Nanobody substitutions against a small-subunit ribosomal protein

The target is a small-subunit ribosomal protein from Protostomia.

Target sequence: MVRMNVLADALNAINNAEKRGKRQVLIRPASKVIVRFLTVMMKHGYIGEFEIVDDHRAGKIVVNLTGRLNKASVISPRLNIRLNDLEKYTNTLLPSRQFGYLILTTSAGIMDHEEARRKHLGGKILGFFF

Starting nanobody, numbered sequentially along its chain: EVQLVESGGRLVRTGGSLRLSCAASGFTSSINIMGWFRQAPGKEREVVAAILLPLGLTWHADFVKGRFTISRDNAKNTVYLQMNSLKPEDTAVYYCAASSDFDLNSGEQYWGQGTQVTVSS

Predicted structure:
Amino acid sequence: MVRMNVLADALNAINNAEKRGKRQVLIRPASKVIVRFLTVMMKHGYIGEFEIVDDHRAGKIVVNLTGRLNKASVISPRLNIRLNDLEKYTNTLLPSRQFGYLILTTSAGIMDHEEARRKHLGGKILGFFF
Amino acid sequence: EVQLVESGGRLVRTGGSLRLSCAASGFTSSINIMGWFRQAPGKEREVVAAILLPLGLTWHADFVKGRFTISRDNAKNTVYLQMNSLKPEDTAVYYCAASSDFDLNSGEQYWGQGTQVTVSS
């Protein structure tokens, strides 16, 4: 069975480019979910800036890499996560309390677990990076 | 190497209940997520339910919510699918799947042989 998951493909491309020491990676397509995931990663300094390129199709993203990203992963299917369970999941999925982020999809949008906690939102876990 | 063996599929009537089991063996310590897929004749295989093994966090597809429940027995490396309020549309071969990453949907996973569930009207 072959199933296309554009977010998973995008994160795999980034992981591979980081392992190879590349300074940039090209992502196809430019979906809203991918862009928001990358925005959180950039906000925390795990990747550099990225540029969305209109190719008159589904778009492309050029991502600048910093060498600071160890791993970015999708969790699929998206699992429900309650706010009071959040620390348990960070302890299990991330290497330490000070490194890495869970990414959630919530009623207020896609955000990291620290923002979700501040806004008192649960949701579905989309993935993580560190 | 991981091997998955499903059991429990049979013929049941509409409204009936059934429990599927999936026993995992081999190098199971690397598995992070397990789940159930189904494939009806002429249709693509679709994910039904999943469980994240480190924490027991579960997911169920909307078309089975309230009717199916995934669970596991930590001591036995076994995952279950409790199927209630069965409908003829649930007729399919049900497959157990496992992955060493956290992504059951992206192609690279271990599969069982499948177990047939048939729901008669």
């Amino acid at each position: 069975m072959v199933r296309m998951n554009v977010l998973a493909d995008a994160l795999n491309a980034i992981n591979n480019a980081e392992k190879r020491g590349k300074r940039q990676v090209l992502i196809r397509p430019a979906s809203k979910v991918i862009v928001r995931f990358l925005t959180v990663m950039m906000k925390h300094g795990y990747i550099g800036e990225f540029e969305i390129v209109d190719d008159h199709r589904a778009g492309k993203i050029v991502v600048n890499l910093t060498g600071r990203l160890n791993k970015a992963s999708v969790i699929s299917p998206r699992l429900n996560i309650r706010l009071n369970d959040l620390e348990k999941y960070t302890n299990t999925l991330l290497p330490s309390r000070q490194f890495g982020y869970l990414i959630l999809t919530t009623s207020a949008g896609i955000m990291d677990h620290e923002e979700a906690r501040r806004k008192h939102l649960g949701g579905k876990i989309l993935g993580f990076f560190f | 190497e991981v091997q998955l063996v499903e059991s429990g599929g049979r013929l049941v009537r509409t409204g009936g209940s059934l429990r599927l089991s999936c026993a995992a063996s081999g190098f199971t310590s690397s598995i992070n997520i397990m789940g159930w897929f189904r494939q009806a004749p002429g249709k693509e295989r679709e994910v039904v339910a999943a469980i994240l093994l480190p924490l027991g966090l579960t997911w169920h597809a909307d078309f089975v919510k309230g009717r199916f429940t995934i669970s596991r027995d930590n001591a036995k490396n076994t995952v279950y699918l409790q199927m209630n309020s069965l409908k003829p549309e649930d007729t399919a071969v049900y497959y157990c799947a496992a992955s060493s990453d956290f992504d059951l949907n992206s192609g690279e996973q271990y599969w069982g042989q499948g177990t047939q569930v048939t729901v008669s009207s």

All structures and binding outcomes described here are computed predictions, and none comes from an experiment.

1. What does Ile33→Val do in the binder's CDR1 loop, where isoleucine grazes the target's Ser76 and Pro77?

Prediction: The modelled interface deteriorates, and the starting design remains the reference. The variant has no reliable placement on the target. Valine is one carbon smaller, so reach may matter even at this lightly engaged position.

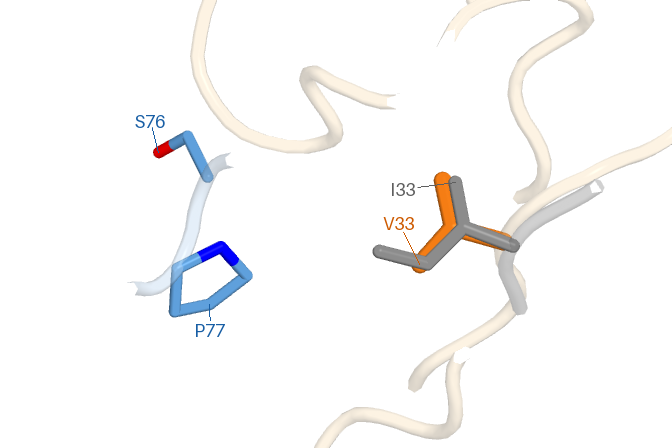
Ile33→Val beside the target's Ser76 and Pro77, with the old side chain gray, the new one orange and target residues blue. Throughout, dashed lines are the polar contacts of just the one model drawn; some don't hold up in repeat predictions, and the text doesn't count them.

2. Pro54 in the binder's CDR2 makes faint contact with the target's Thr92. What follows from Pro54→Ala?

Prediction: The variant is predicted to bind better and becomes the reference. Ala54 touches Thr92 just as lightly, while the binder's Trp59 stops packing against the target's Leu79. These contacts do not explain the gain, though removing proline's rigid ring may let the loop settle more comfortably.

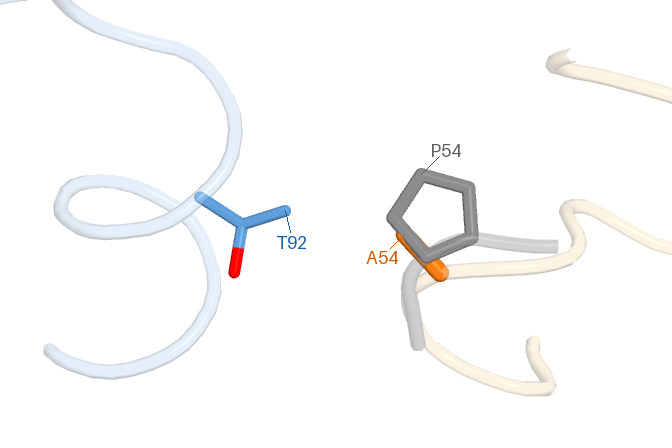
Pro54→Ala next to the target's Thr92.

3. The binder's Phe102, in CDR3, rests against the target's Ile75, Leu93 and Phe128 and shares a backbone hydrogen bond with Ser76. How does Phe102→Tyr fare?

Prediction: The substitution is predicted to be harmful and is dropped. Tyr102 keeps the same packing partners and the backbone bond. The cost plausibly comes from bringing a polar hydroxyl into a hydrophobic patch.

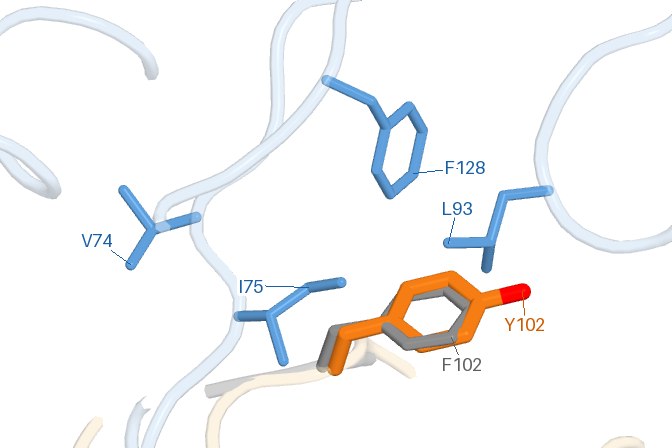
Phe102→Tyr among the target's Val74, Ile75, Leu93 and Phe128.

4. What happens when Trp59→Asn and Phe102→Leu are made together? In CDR2, Trp59 lies against the target's Pro77, while Phe102 contacts the target's Ile75, Leu93 and Phe128 and bonds to the Ser76 backbone.

Prediction: The modelled interface deteriorates sharply, and neither substitution is kept. No dependable binding arrangement emerges. Losing two aromatic rings probably removes much of the packing surface, but this variant cannot apportion the damage between them.

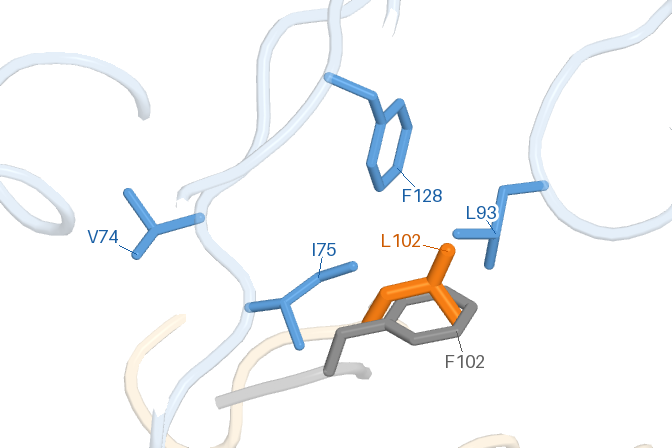
Phe102→Leu with the target's Val74, Ile75, Leu93 and Phe128.

5. What about Trp59→Ile alone, replacing the binder's ring that covers the target's Pro77?

Prediction: This variant is predicted to bind far worse, so the reference keeps Trp59. The nanobody cannot be placed with confidence. Since isoleucine is also hydrophobic, the likely missing feature is the broad aromatic face, which stacks well against a proline ring.

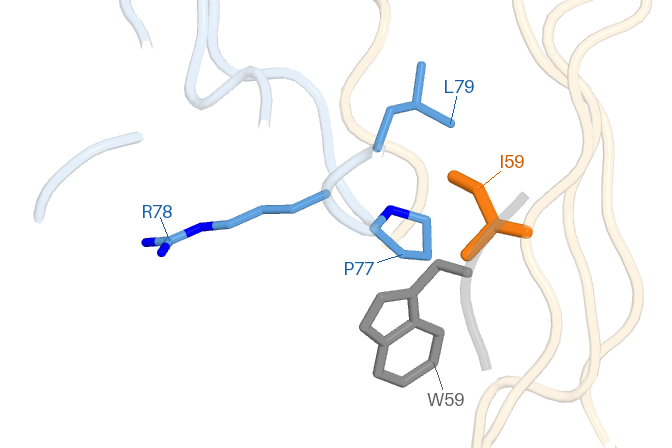
Trp59→Ile near the target's Pro77, Arg78 and Leu79.

6. Leu55 in the binder's CDR2 nestles against Lys88, Tyr89, Thr92 and Leu93 on a target helix. What is the effect of Leu55→Asp?

Prediction: The substitution is predicted to be very harmful and is discarded. The bound position becomes uncertain, leaving no new contacts to read. Aspartate is short, charged and costly to bury, so it probably cannot reproduce leucine's nonpolar fit against the helix.

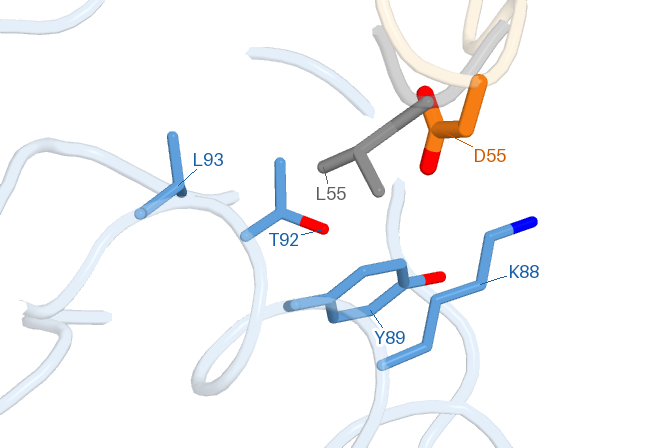
Leu55→Asp, laid onto the earlier design's pose, with the target's Lys88, Tyr89, Thr92 and Leu93.

7. How does the binder respond to Ile33→Met, at the CDR1 position that skims the target's Ser76 and Pro77?

Prediction: The modelled interface improves, and Met33 joins Ala54 in the reference. Methionine retains both light contacts and also brushes the target's Leu79. Its longer, flexible, nonpolar chain seems to span the gap better, which agrees with the poorer showing of valine.

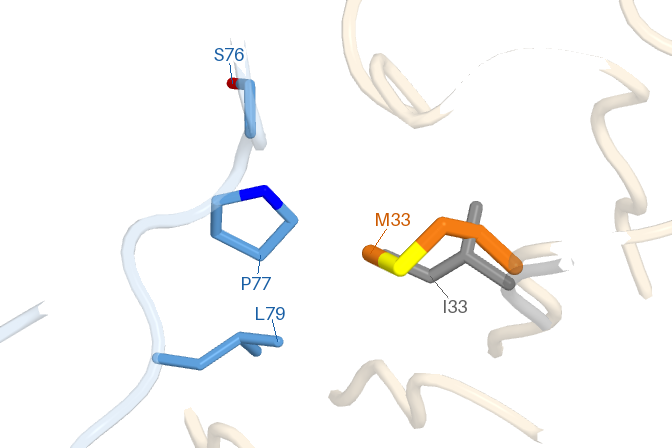
Ile33→Met beside the target's Ser76, Pro77 and Leu79.

8. What comes of Leu55→Ile, which puts an isomer in place of the binder's leucine lying on the target's Lys88, Tyr89, Thr92 and Leu93?

Prediction: The variant is predicted to bind much worse, and Leu55 stays. Ile55 holds the first three contacts but loses Leu93. Elsewhere, the binder's Trp59 regains the target's Leu79, without making up the loss. Isoleucine branches closer to the backbone, which may keep it from filling the same space.

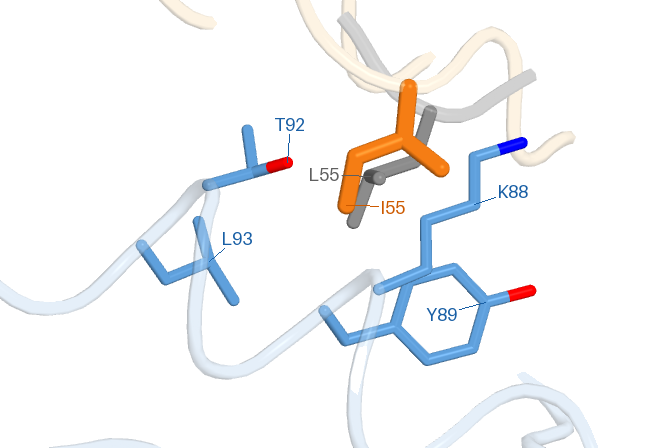
Leu55→Ile against the target's Lys88, Tyr89, Thr92 and Leu93.

9. Asp101 in the binder's CDR3 has no consistent partner on the target. What does Asp101→Glu change?

Prediction: The substitution is predicted to be harmless but offers no clear gain, so the reference stands. Glu101 just reaches the target's Lys71. The charges are complementary, but such a glancing encounter probably contributes little.

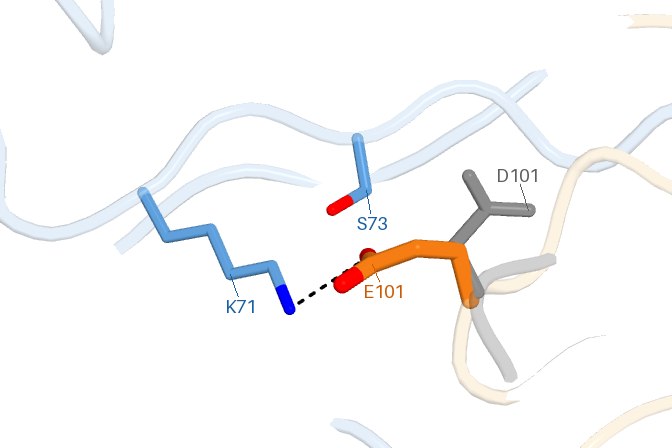
Asp101→Glu near the target's Lys71 and Ser73.

10. Ala50 in the binder's CDR2 sits against the target's Pro77. How does Ala50→Met turn out?

Prediction: The modelled interface deteriorates greatly, and alanine is retained. Met50 still meets Pro77, but the binder's CDR3 loses contacts: Asp103 leaves the target's Val74, and both Leu104 and Asn105 give up hydrogen bonds to the target's Ser76. The larger side chain may wedge the two surfaces apart.

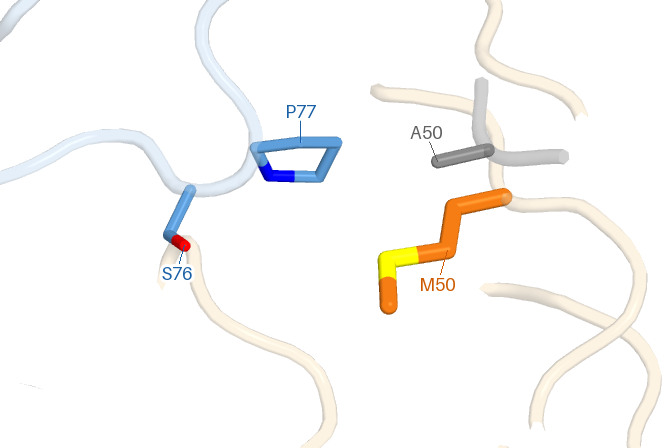
Ala50→Met beside the target's Ser76 and Pro77.

11. What results from pairing Trp59→Tyr with Asn105→Ile? The binder's Trp59 rests on the target's Pro77, while Asn105 in CDR3 has a backbone hydrogen bond with the target's Arg3 and another hydrogen bond to Ser76.

Prediction: The pair is predicted to be helpful, and both substitutions enter the reference. Tyr59 preserves the Pro77 contact, and Ile105 exchanges the hydrogen bonds for packing against Arg3, Ser76 and Pro77. An aromatic face plus added nonpolar contact could account for the gain, although neither substitution is tested alone.

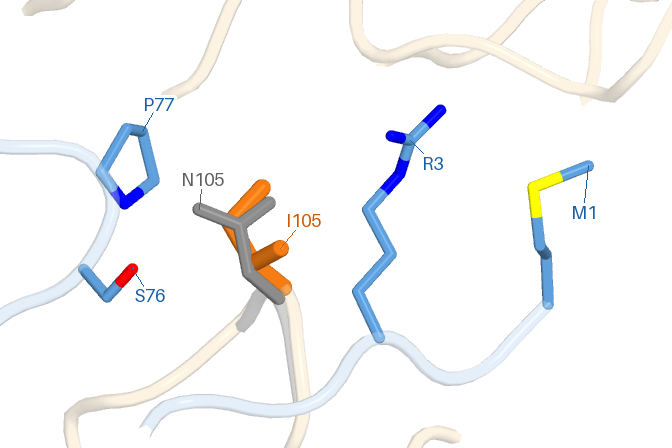
Asn105→Ile with the target's Met1, Arg3, Ser76 and Pro77.

12. The binder's Met33 lightly touches the target's Ser76, Pro77 and Leu79, and Ser106 in CDR3 grazes the target's Arg3, Asn5 and Ala8. What do Met33→Arg and Ser106→Pro do together?

Prediction: The nanobody is predicted to bind far worse, and the pair is set aside. No trustworthy complex is obtained. Arginine may bring charge into a mostly nonpolar spot, or proline may distort CDR3, and the two effects cannot be separated here.

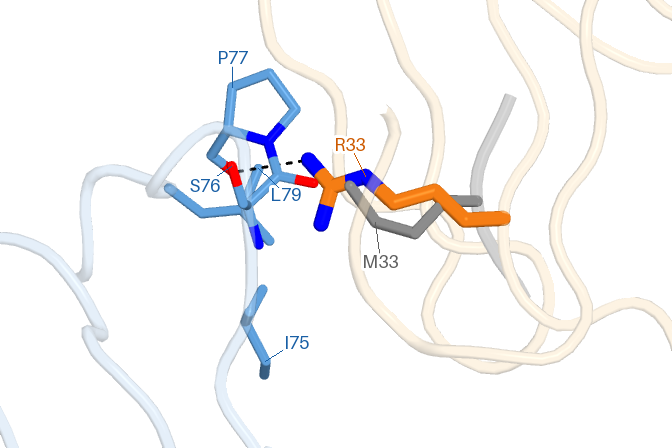
Met33→Arg near the target's Ile75, Ser76, Pro77 and Leu79.

13. With Tyr59 and Ile105 now in the binder, how does Leu55→Ile fare? Leu55 still contacts the target's Lys88, Tyr89, Thr92 and Leu93.

Prediction: Once again the modelled interface deteriorates severely, and leucine is kept. Ile55 misses Leu93 while holding the other three partners. The same loss in two backgrounds strengthens the inference that this site depends on side-chain shape as well as hydrophobicity.

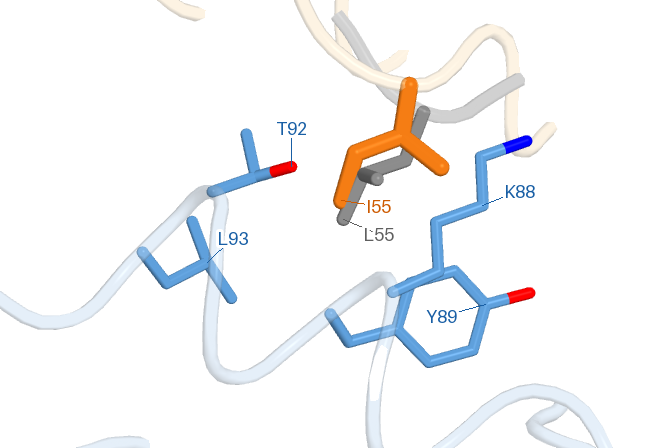
Leu55→Ile alongside the target's Lys88, Tyr89, Thr92 and Leu93.

14. What is the effect of Met33→Asp, where the binder's methionine brushes the target's Ser76, Pro77 and Leu79?

Prediction: The substitution is predicted to be highly harmful, so Met33 remains. Asp33 keeps only a faint touch on Ser76, and the binder's Asp103 no longer packs against that serine. A short, charged side chain appears to lack both the reach and the nonpolar character suited to Pro77 and Leu79.

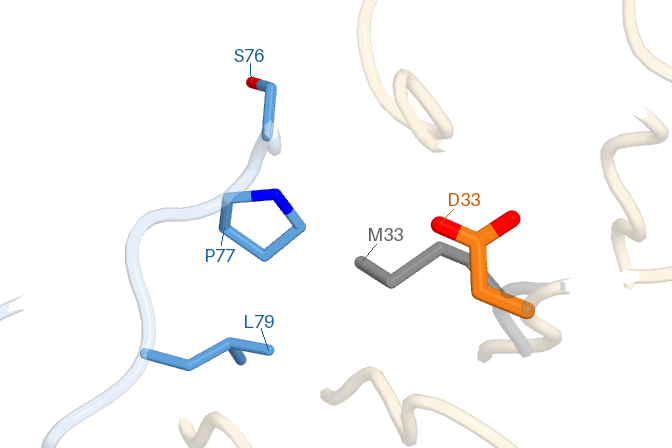
Met33→Asp beside the target's Ser76, Pro77 and Leu79.

15. Thr58 in the binder's CDR2 makes marginal contact with the target's Leu79 and Asn80. What happens with Thr58→Ser?

Prediction: The modelled interface is essentially unchanged, and the reference keeps threonine. Ser58 makes the same light contacts, suggesting that threonine's extra methyl group does little here.

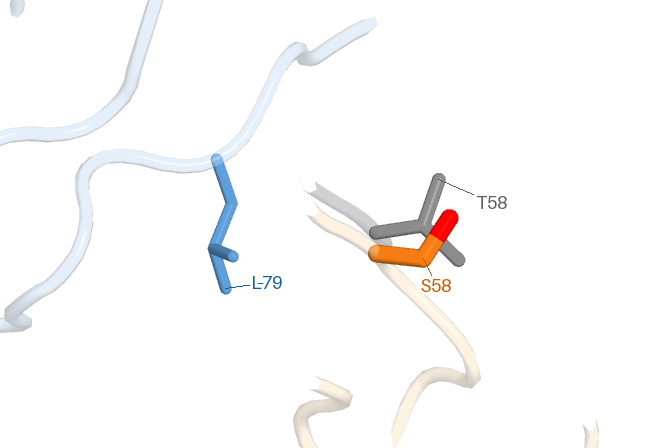
Thr58→Ser next to the target's Leu79.

16. Leu104 in the binder's CDR3 forms a backbone-to-backbone hydrogen bond with the target's Ser76. Where does Leu104→His lead?

Prediction: This variant is predicted to bind much worse and is not adopted. His104 keeps the bond, the binder's Asp103 loses its packing against Ser76, and the binder's Leu52 gains contact with the target's Ile75. The polar ring may shift the loop, though these small changes do not readily explain so large a loss.

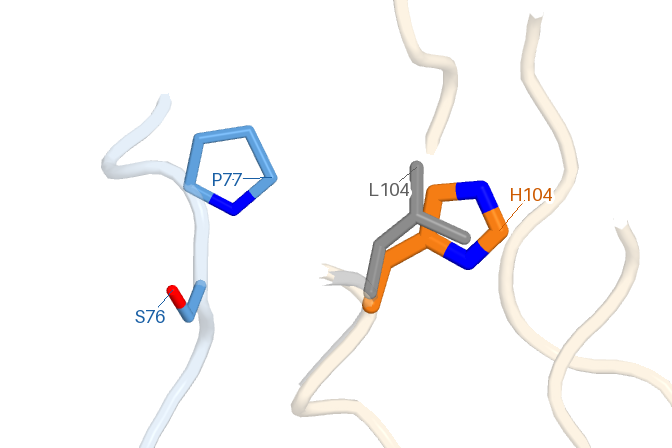
Leu104→His near the target's Ser76 and Pro77.

The best design overall is variant 11, which carries Ile33→Met, Pro54→Ala, Trp59→Tyr and Asn105→Ile. It is predicted to bind far better than the starting nanobody, and its interface is modelled with confidence.

Final sequence: EVQLVESGGRLVRTGGSLRLSCAASGFTSSINMMGWFRQAPGKEREVVAAILLALGLTYHADFVKGRFTISRDNAKNTVYLQMNSLKPEDTAVYYCAASSDFDLISGEQYWGQGTQVTVSS

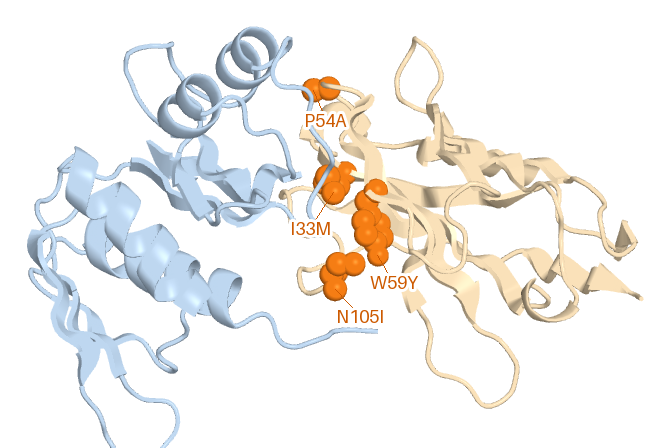
The whole final complex, with the target pale blue, the binder pale orange and the side chains that differ from the start as orange spheres.

The predictions favor a binder that surrounds the target's stretch from Val74 to Leu79, and the nearby helix, with closely fitted, largely nonpolar side chains. In CDR2, that means a small Ala50 and an aromatic residue at 59 against the target's Pro77, along with leucine at 55 to reach Leu93 on the helix. The binder's Leu52 and Leu57 cover the target's Leu79, and framework Glu44 meets the target's Met1, though no variant tests these three. Alanine is preferred to proline at binder position 54, and in CDR1, position 33 does best with long, flexible methionine.

In CDR3, the predictions favor Phe102 against the target's Ile75, Leu93 and Phe128, with the backbones of Phe102 and Leu104 bonded to the target's Ser76 and the binder's Asp103 packed alongside. Nonpolar Ile105 is favored in combination with Tyr59. Conservative substitutions at binder positions 58 and 101 make little predicted difference. The choices to avoid are aspartate at 33 or 55, valine at 33, added bulk at 50, isoleucine at 55 or 59, tyrosine at 102 and histidine at 104.